The target is menaquinone-specific isochorismate synthase from Pseudomonadota.

Target sequence: MQSLTTALENLLRHLSQEIPATPGIRVIDIPFPLKDAFDALSWLASQQTYPQFYWQQRNGDEEAAVLGAITRFTSLDQAQTFLRQHPEHADLRIWGLNAFDPSQGNLLLPRLEWRRCGGKATLRLTLFSESSLQHDAIKAKEFIAALVSIKPCLGYI

Starting minibinder: MALQFIPLSRAGLPGPYYAYVITPDAIIRFYVEVSDDGLASSDDDDYEVIDEETDPDLYARLKRPRR

All structures and binding changes here come from computational prediction, not measurement.

Problem: Binder A2 grazes target N98, A99 and F100, while binder P7 and Y18 rest on target W95 and R58, respectively. In which direction does A2S/P7L/Y18D push binding?

Solution: Upward, by prediction, and this mutant becomes the baseline. S2 meets target F100, L7 spans target W55, R93 and W95, and D18 forms a salt bridge with target R58. Broader hydrophobic coverage and charge pairing may both help, though their contributions cannot be separated.

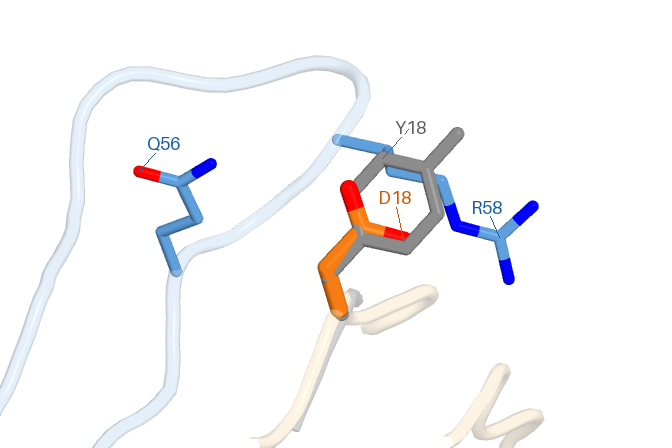
Y18D is shown by target Q56 and R58, with the old side chain gray, the new orange and target residues blue. These views use one predicted model apiece and draw its polar contacts as dashes; the text counts only contacts that most of the models share.

Problem: Binder L3 leans on target L97. Suppose someone swaps in L3A. Is that an upgrade for binding?

Solution: No, the prediction is more of a wash, and the baseline stays. Alanine only brushes target N98, suggesting that the leucine contact is dispensable.

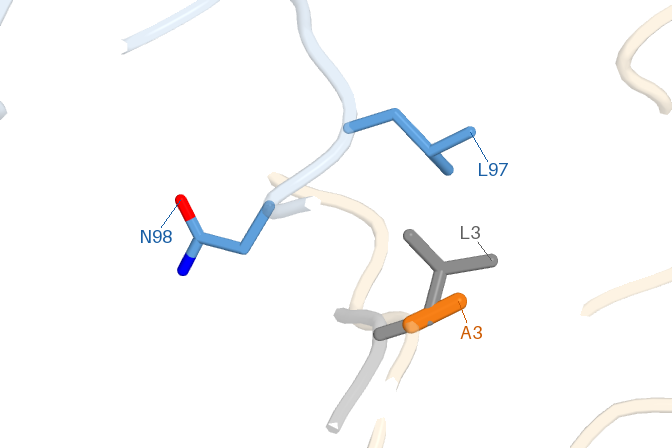
L3A is shown with target L97 and N98.

Problem: Binder L7 covers target W55, R93 and W95, binder E33 pairs with target R58, and binder L62 touches target L41 and A45. Does L7S/E33D/L62R weaken the interaction?

Solution: Yes, predicted binding weakens greatly. The binder sits differently, with S7 against target Y50 and neither D33 nor R62 holding a contact. Replacing two leucines with polar residues probably removes hydrophobic anchors.

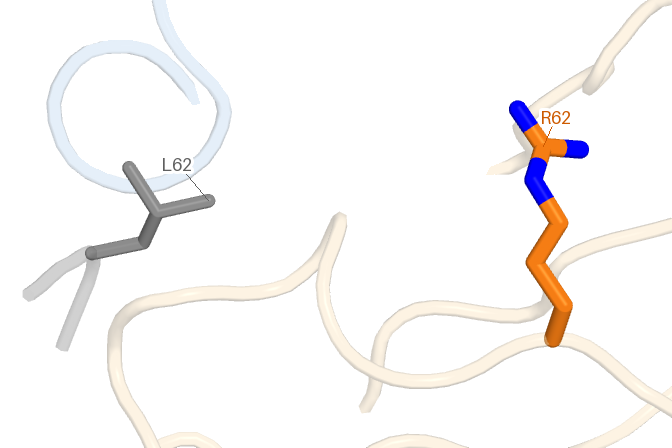
L62R is shown with the old binder overlaid on the new pose and no target residue nearby.

Problem: Binder loop residue R10 touches target L83, R84 and A90, with a backbone hydrogen bond to the last. Does R10P make the binder stickier?

Solution: No, it is predicted to be about equally sticky and is not kept. Proline cannot donate a backbone hydrogen bond, but its contact with target L83 and A90 may suffice.

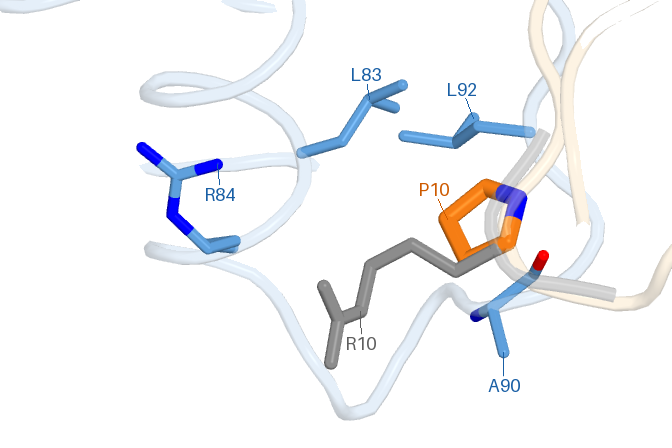
R10P is shown with target L83, R84, A90 and L92.

Problem: P16, on the binder's second strand, lies against target R58, and their backbones hydrogen-bond. Would you expect P16R to help the binder engage?

Solution: Yes, it is predicted to help, and this mutant becomes the baseline. R16 keeps both interactions but brings like charges together, so its own contacts do not explain the gain. New packing elsewhere may contribute: binder M1, Y17 and A40 meet target F100, E62 and W55, respectively.

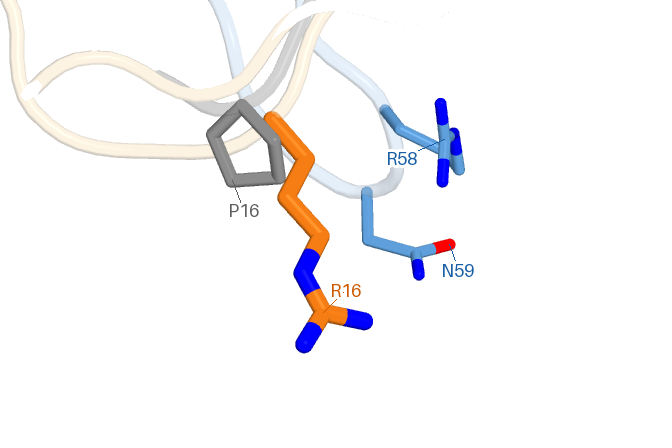
P16R is shown with target R58 and N59.

Problem: Binder loop residue P14 hydrogen-bonds through its backbone to target Q57. In which direction does P14S push binding?

Solution: Nowhere; predicted binding stays put, as does the baseline. Serine makes the same bond, which apparently does not need the proline ring.

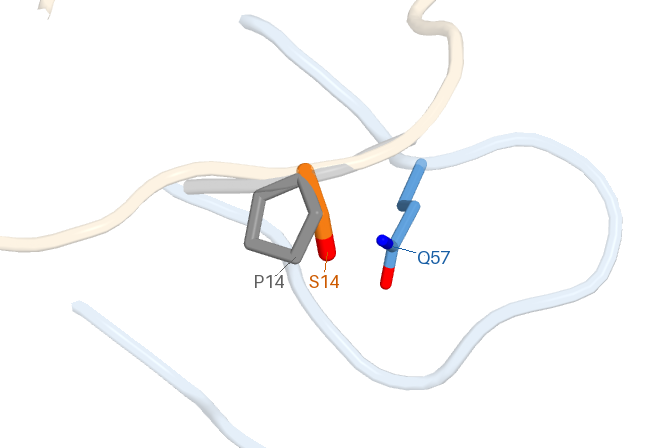
P14S is shown with target Q57.

Problem: Binder P24 sits in a loop against target Y50. Would swapping in P24M be an upgrade?

Solution: No, it is a large predicted downgrade. The binder docks differently, with M24 against target L83, R84, P87 and A90. Proline's rigidity may hold the loop in a shape that suits the original fit.

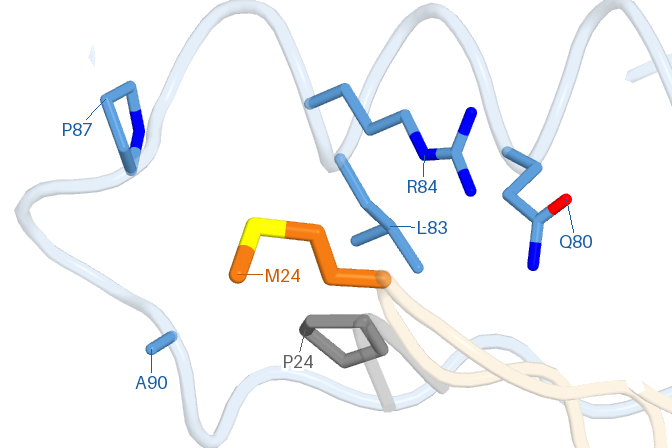
P24M is shown by target Q80, L83, R84, P87 and A90, with the old binder overlaid on the new pose.

Problem: Y20, on the binder's second strand, meets target Y54 through both side chain and backbone. Does Y20I weaken the interaction?

Solution: Yes, the modelled interaction weakens, although I20 keeps both contacts and also reaches target L41. A flat aromatic ring may fit against the target's tyrosine better than a branched side chain does.

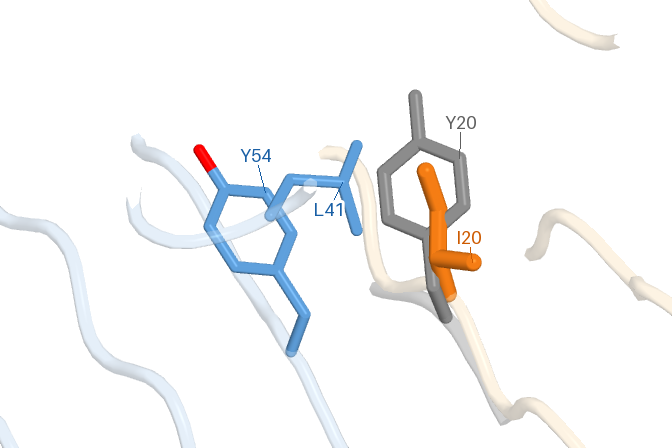
Y20I is shown with target L41 and Y54.

Problem: Binder L3 and Y31 skim target N98 and R58, respectively, and binder helix residue L62 rests on target L41, S42 and A45. Does L3F/Y31D/L62I make the binder stickier?

Solution: No, it is predicted to be less sticky. F3 reaches target L97 and A99, and D31 forms a salt bridge with target R58, but I62 loses target S42 and binder I22 loses target A45. Poorer packing against that target helix may outweigh the additions.

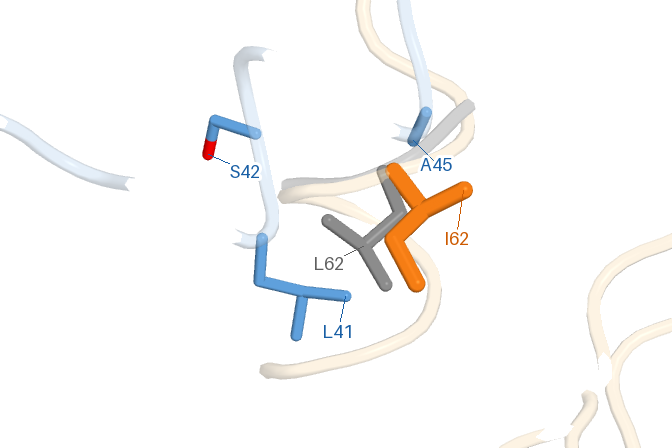
L62I is shown with target L41, S42 and A45.

Problem: Y31, on the binder's third strand, has only glancing contact with target R58. Would you expect Y31D alone to help?

Solution: No, predicted engagement seems unaffected, and the baseline stands. The salt bridge forms but may add little because binder D18 already pairs with that arginine. The previous loss therefore likely involves L3F, L62I or both.

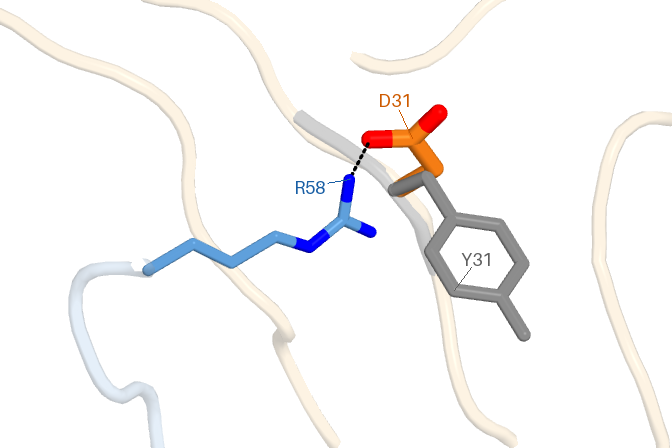
Y31D is shown with target R58.

Problem: Binder L13 touches target W55, while binder R16 bonds to target R58 and binder Y31 grazes it. In which direction does L13I/R16P/Y31F push binding?

Solution: Sharply downward, by prediction. The binder shifts, and none of the new residues keeps a stable contact. R16P undoes an earlier gain, but the starting design accommodates that proline, so the other substitutions probably contribute.

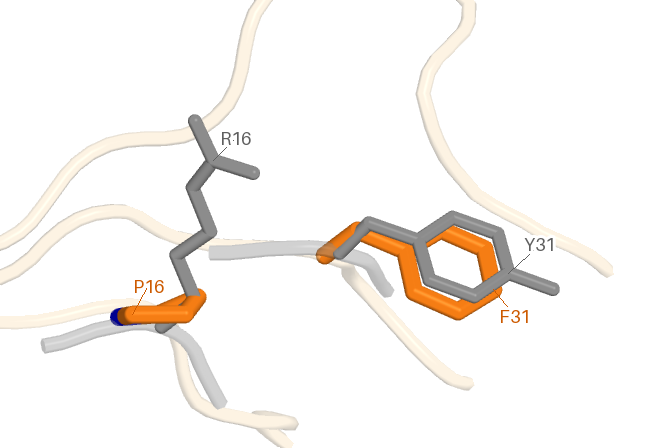
R16P/Y31F is shown with the old binder overlaid on the new pose and no target residue in range.

Problem: I22, on the binder's second strand, touches target A45 and Q52 and pairs with the latter's backbone. Would I22L be an upgrade?

Solution: No, it is a predicted wash and is not kept. Leucine preserves those contacts and adds target L41, suggesting that either hydrophobic shape fits.

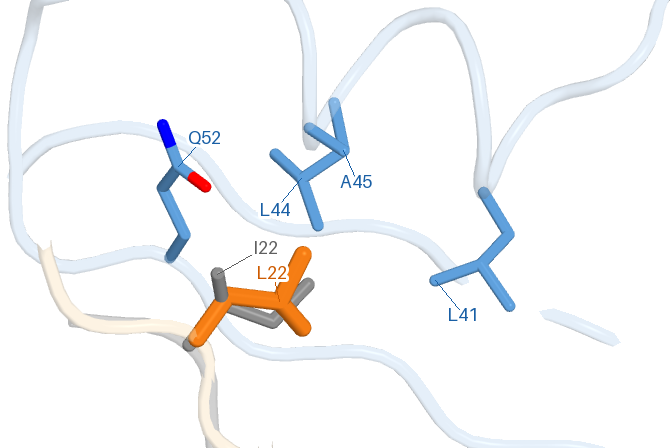
I22L is shown with target L41, L44, A45 and Q52.

Problem: Binder L3 and helix residue L58 lightly touch target N98 and L41, respectively, and binder I22 meets target A45 and Q52. Does L3G/I22L/L58F weaken the interaction?

Solution: Yes, the computed interaction weakens. L22 and F58 both press on target L41, while binder M1 loses target F100. Since I22L alone is neutral, glycine's flexibility or crowding by phenylalanine may be responsible.

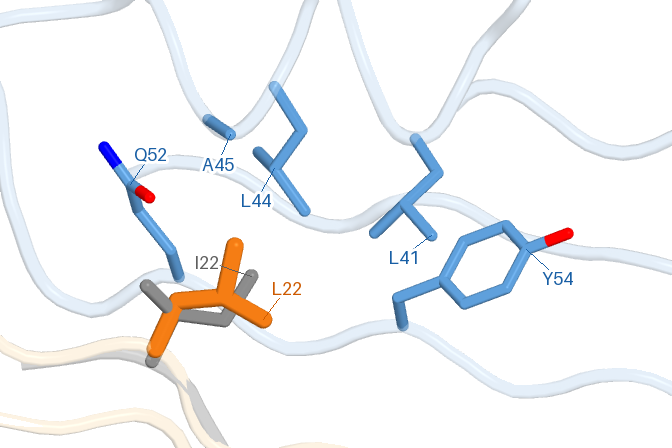
I22L is shown with target L41, L44, A45, Q52 and Y54.

Problem: Binder I6 lies against target N98 and L107, binder A19 skims target Y54 and W55, and binder R61 forms a salt bridge with target D39. Does I6M/A19G/R61H make the binder stickier?

Solution: No, it is predicted to be far less sticky. M6 trades target N98 for L76, G19 still makes little contact, and H61 hydrogen-bonds to target D39 and S42 without a salt bridge. The lost charge pair and a strand loosened by glycine are plausible causes.

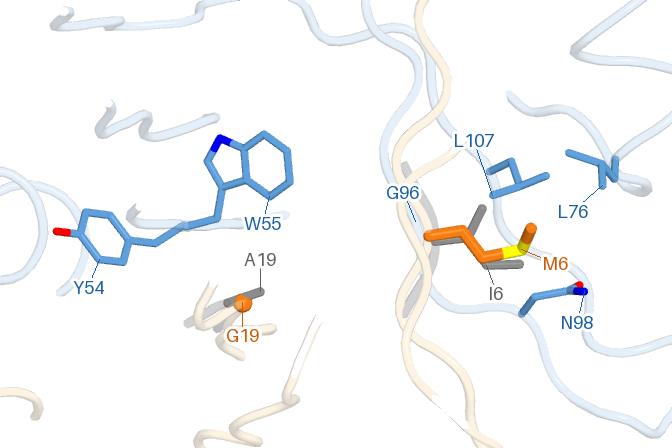
I6M/A19G is shown with target Y54, W55, L76, G96, N98 and L107.

Problem: Binder L3 brushes target N98, binder L8 nestles against target L76, A79 and Q80, and binder D18 pairs with target R58. Would you expect L3A/L8I/D18N to help?

Solution: No, it is predicted to hinder engagement. I8 exchanges target A79 for L83, and N18 replaces the salt bridge with a hydrogen bond. L3A is neutral on an earlier baseline, so the changed branching or missing charge is the likelier cause.

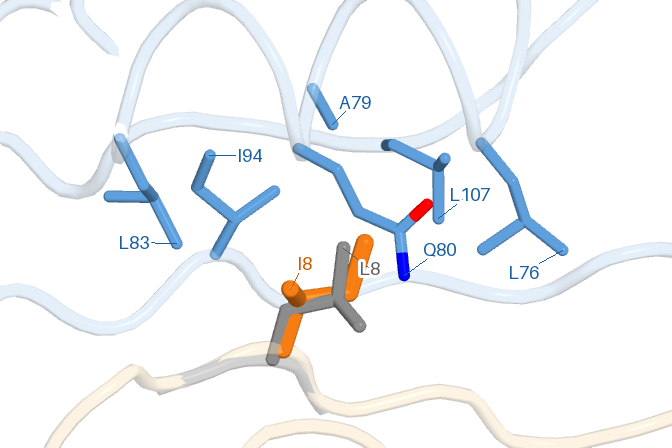
L8I is shown with target L76, A79, Q80, L83, I94 and L107.

Problem: Binder R10 touches target L83 and A90, binder Y20 rests on target Y54, and binder R61 bonds to target D39 and S42. In which direction does R10Q/Y20E/R61A push binding?

Solution: Steeply downward, by prediction. Q10 retains only target A90, E20 keeps just its backbone bond, and A61 has no lasting contact. Because position 10 tolerates proline, the lost aromatic packing and salt bridge are the stronger suspects.

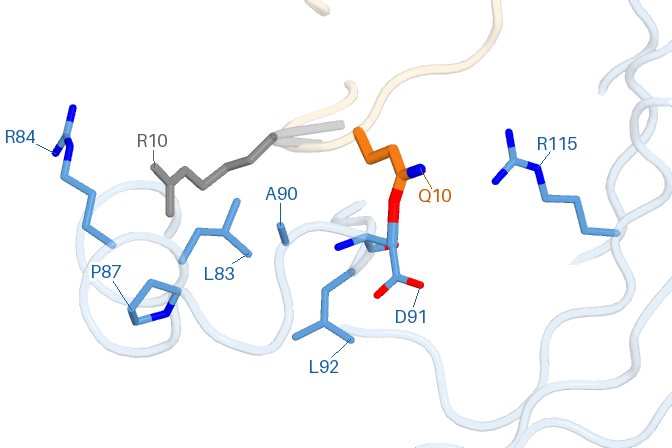
R10Q is shown with target L83, R84, P87, A90, D91, L92 and R115.

The best design carries A2S/P7L/P16R/Y18D and is predicted to bind far better than the start.

Final sequence: MSLQFILLSRAGLPGRYDAYVITPDAIIRFYVEVSDDGLASSDDDDYEVIDEETDPDLYARLKRPRR

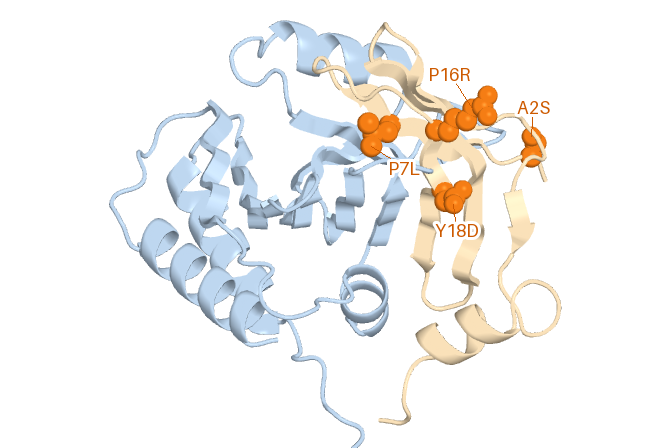
The final complex has the target in pale blue, the binder in pale orange and the A2S/P7L/P16R/Y18D side chains as orange spheres.

The predictions favor a binder that pairs backbones with the target's strands: binder positions 4, 6 and 8 with target N98, G96 and I94, and binder positions 18, 20 and 22 with target Q56, Y54 and Q52. Single substitutions in the binder support arginine over proline at 16, tyrosine at 20, isoleucine or leucine at 22, and proline at 24. Combined substitutions suggest, less certainly, leucines at 7, 8 and 62 for the hydrophobic patches around target W95, L76 and L41, an acid at 18 facing target R58, and arginine at 61 facing target D39.

Binder positions 3, 10, 14 and 31 each tolerate the one substitution tried there alone. The predictions argue against making hydrophobic anchors polar, giving up the salt bridges at 18 and 61, or assuming that an extra contact means tighter binding.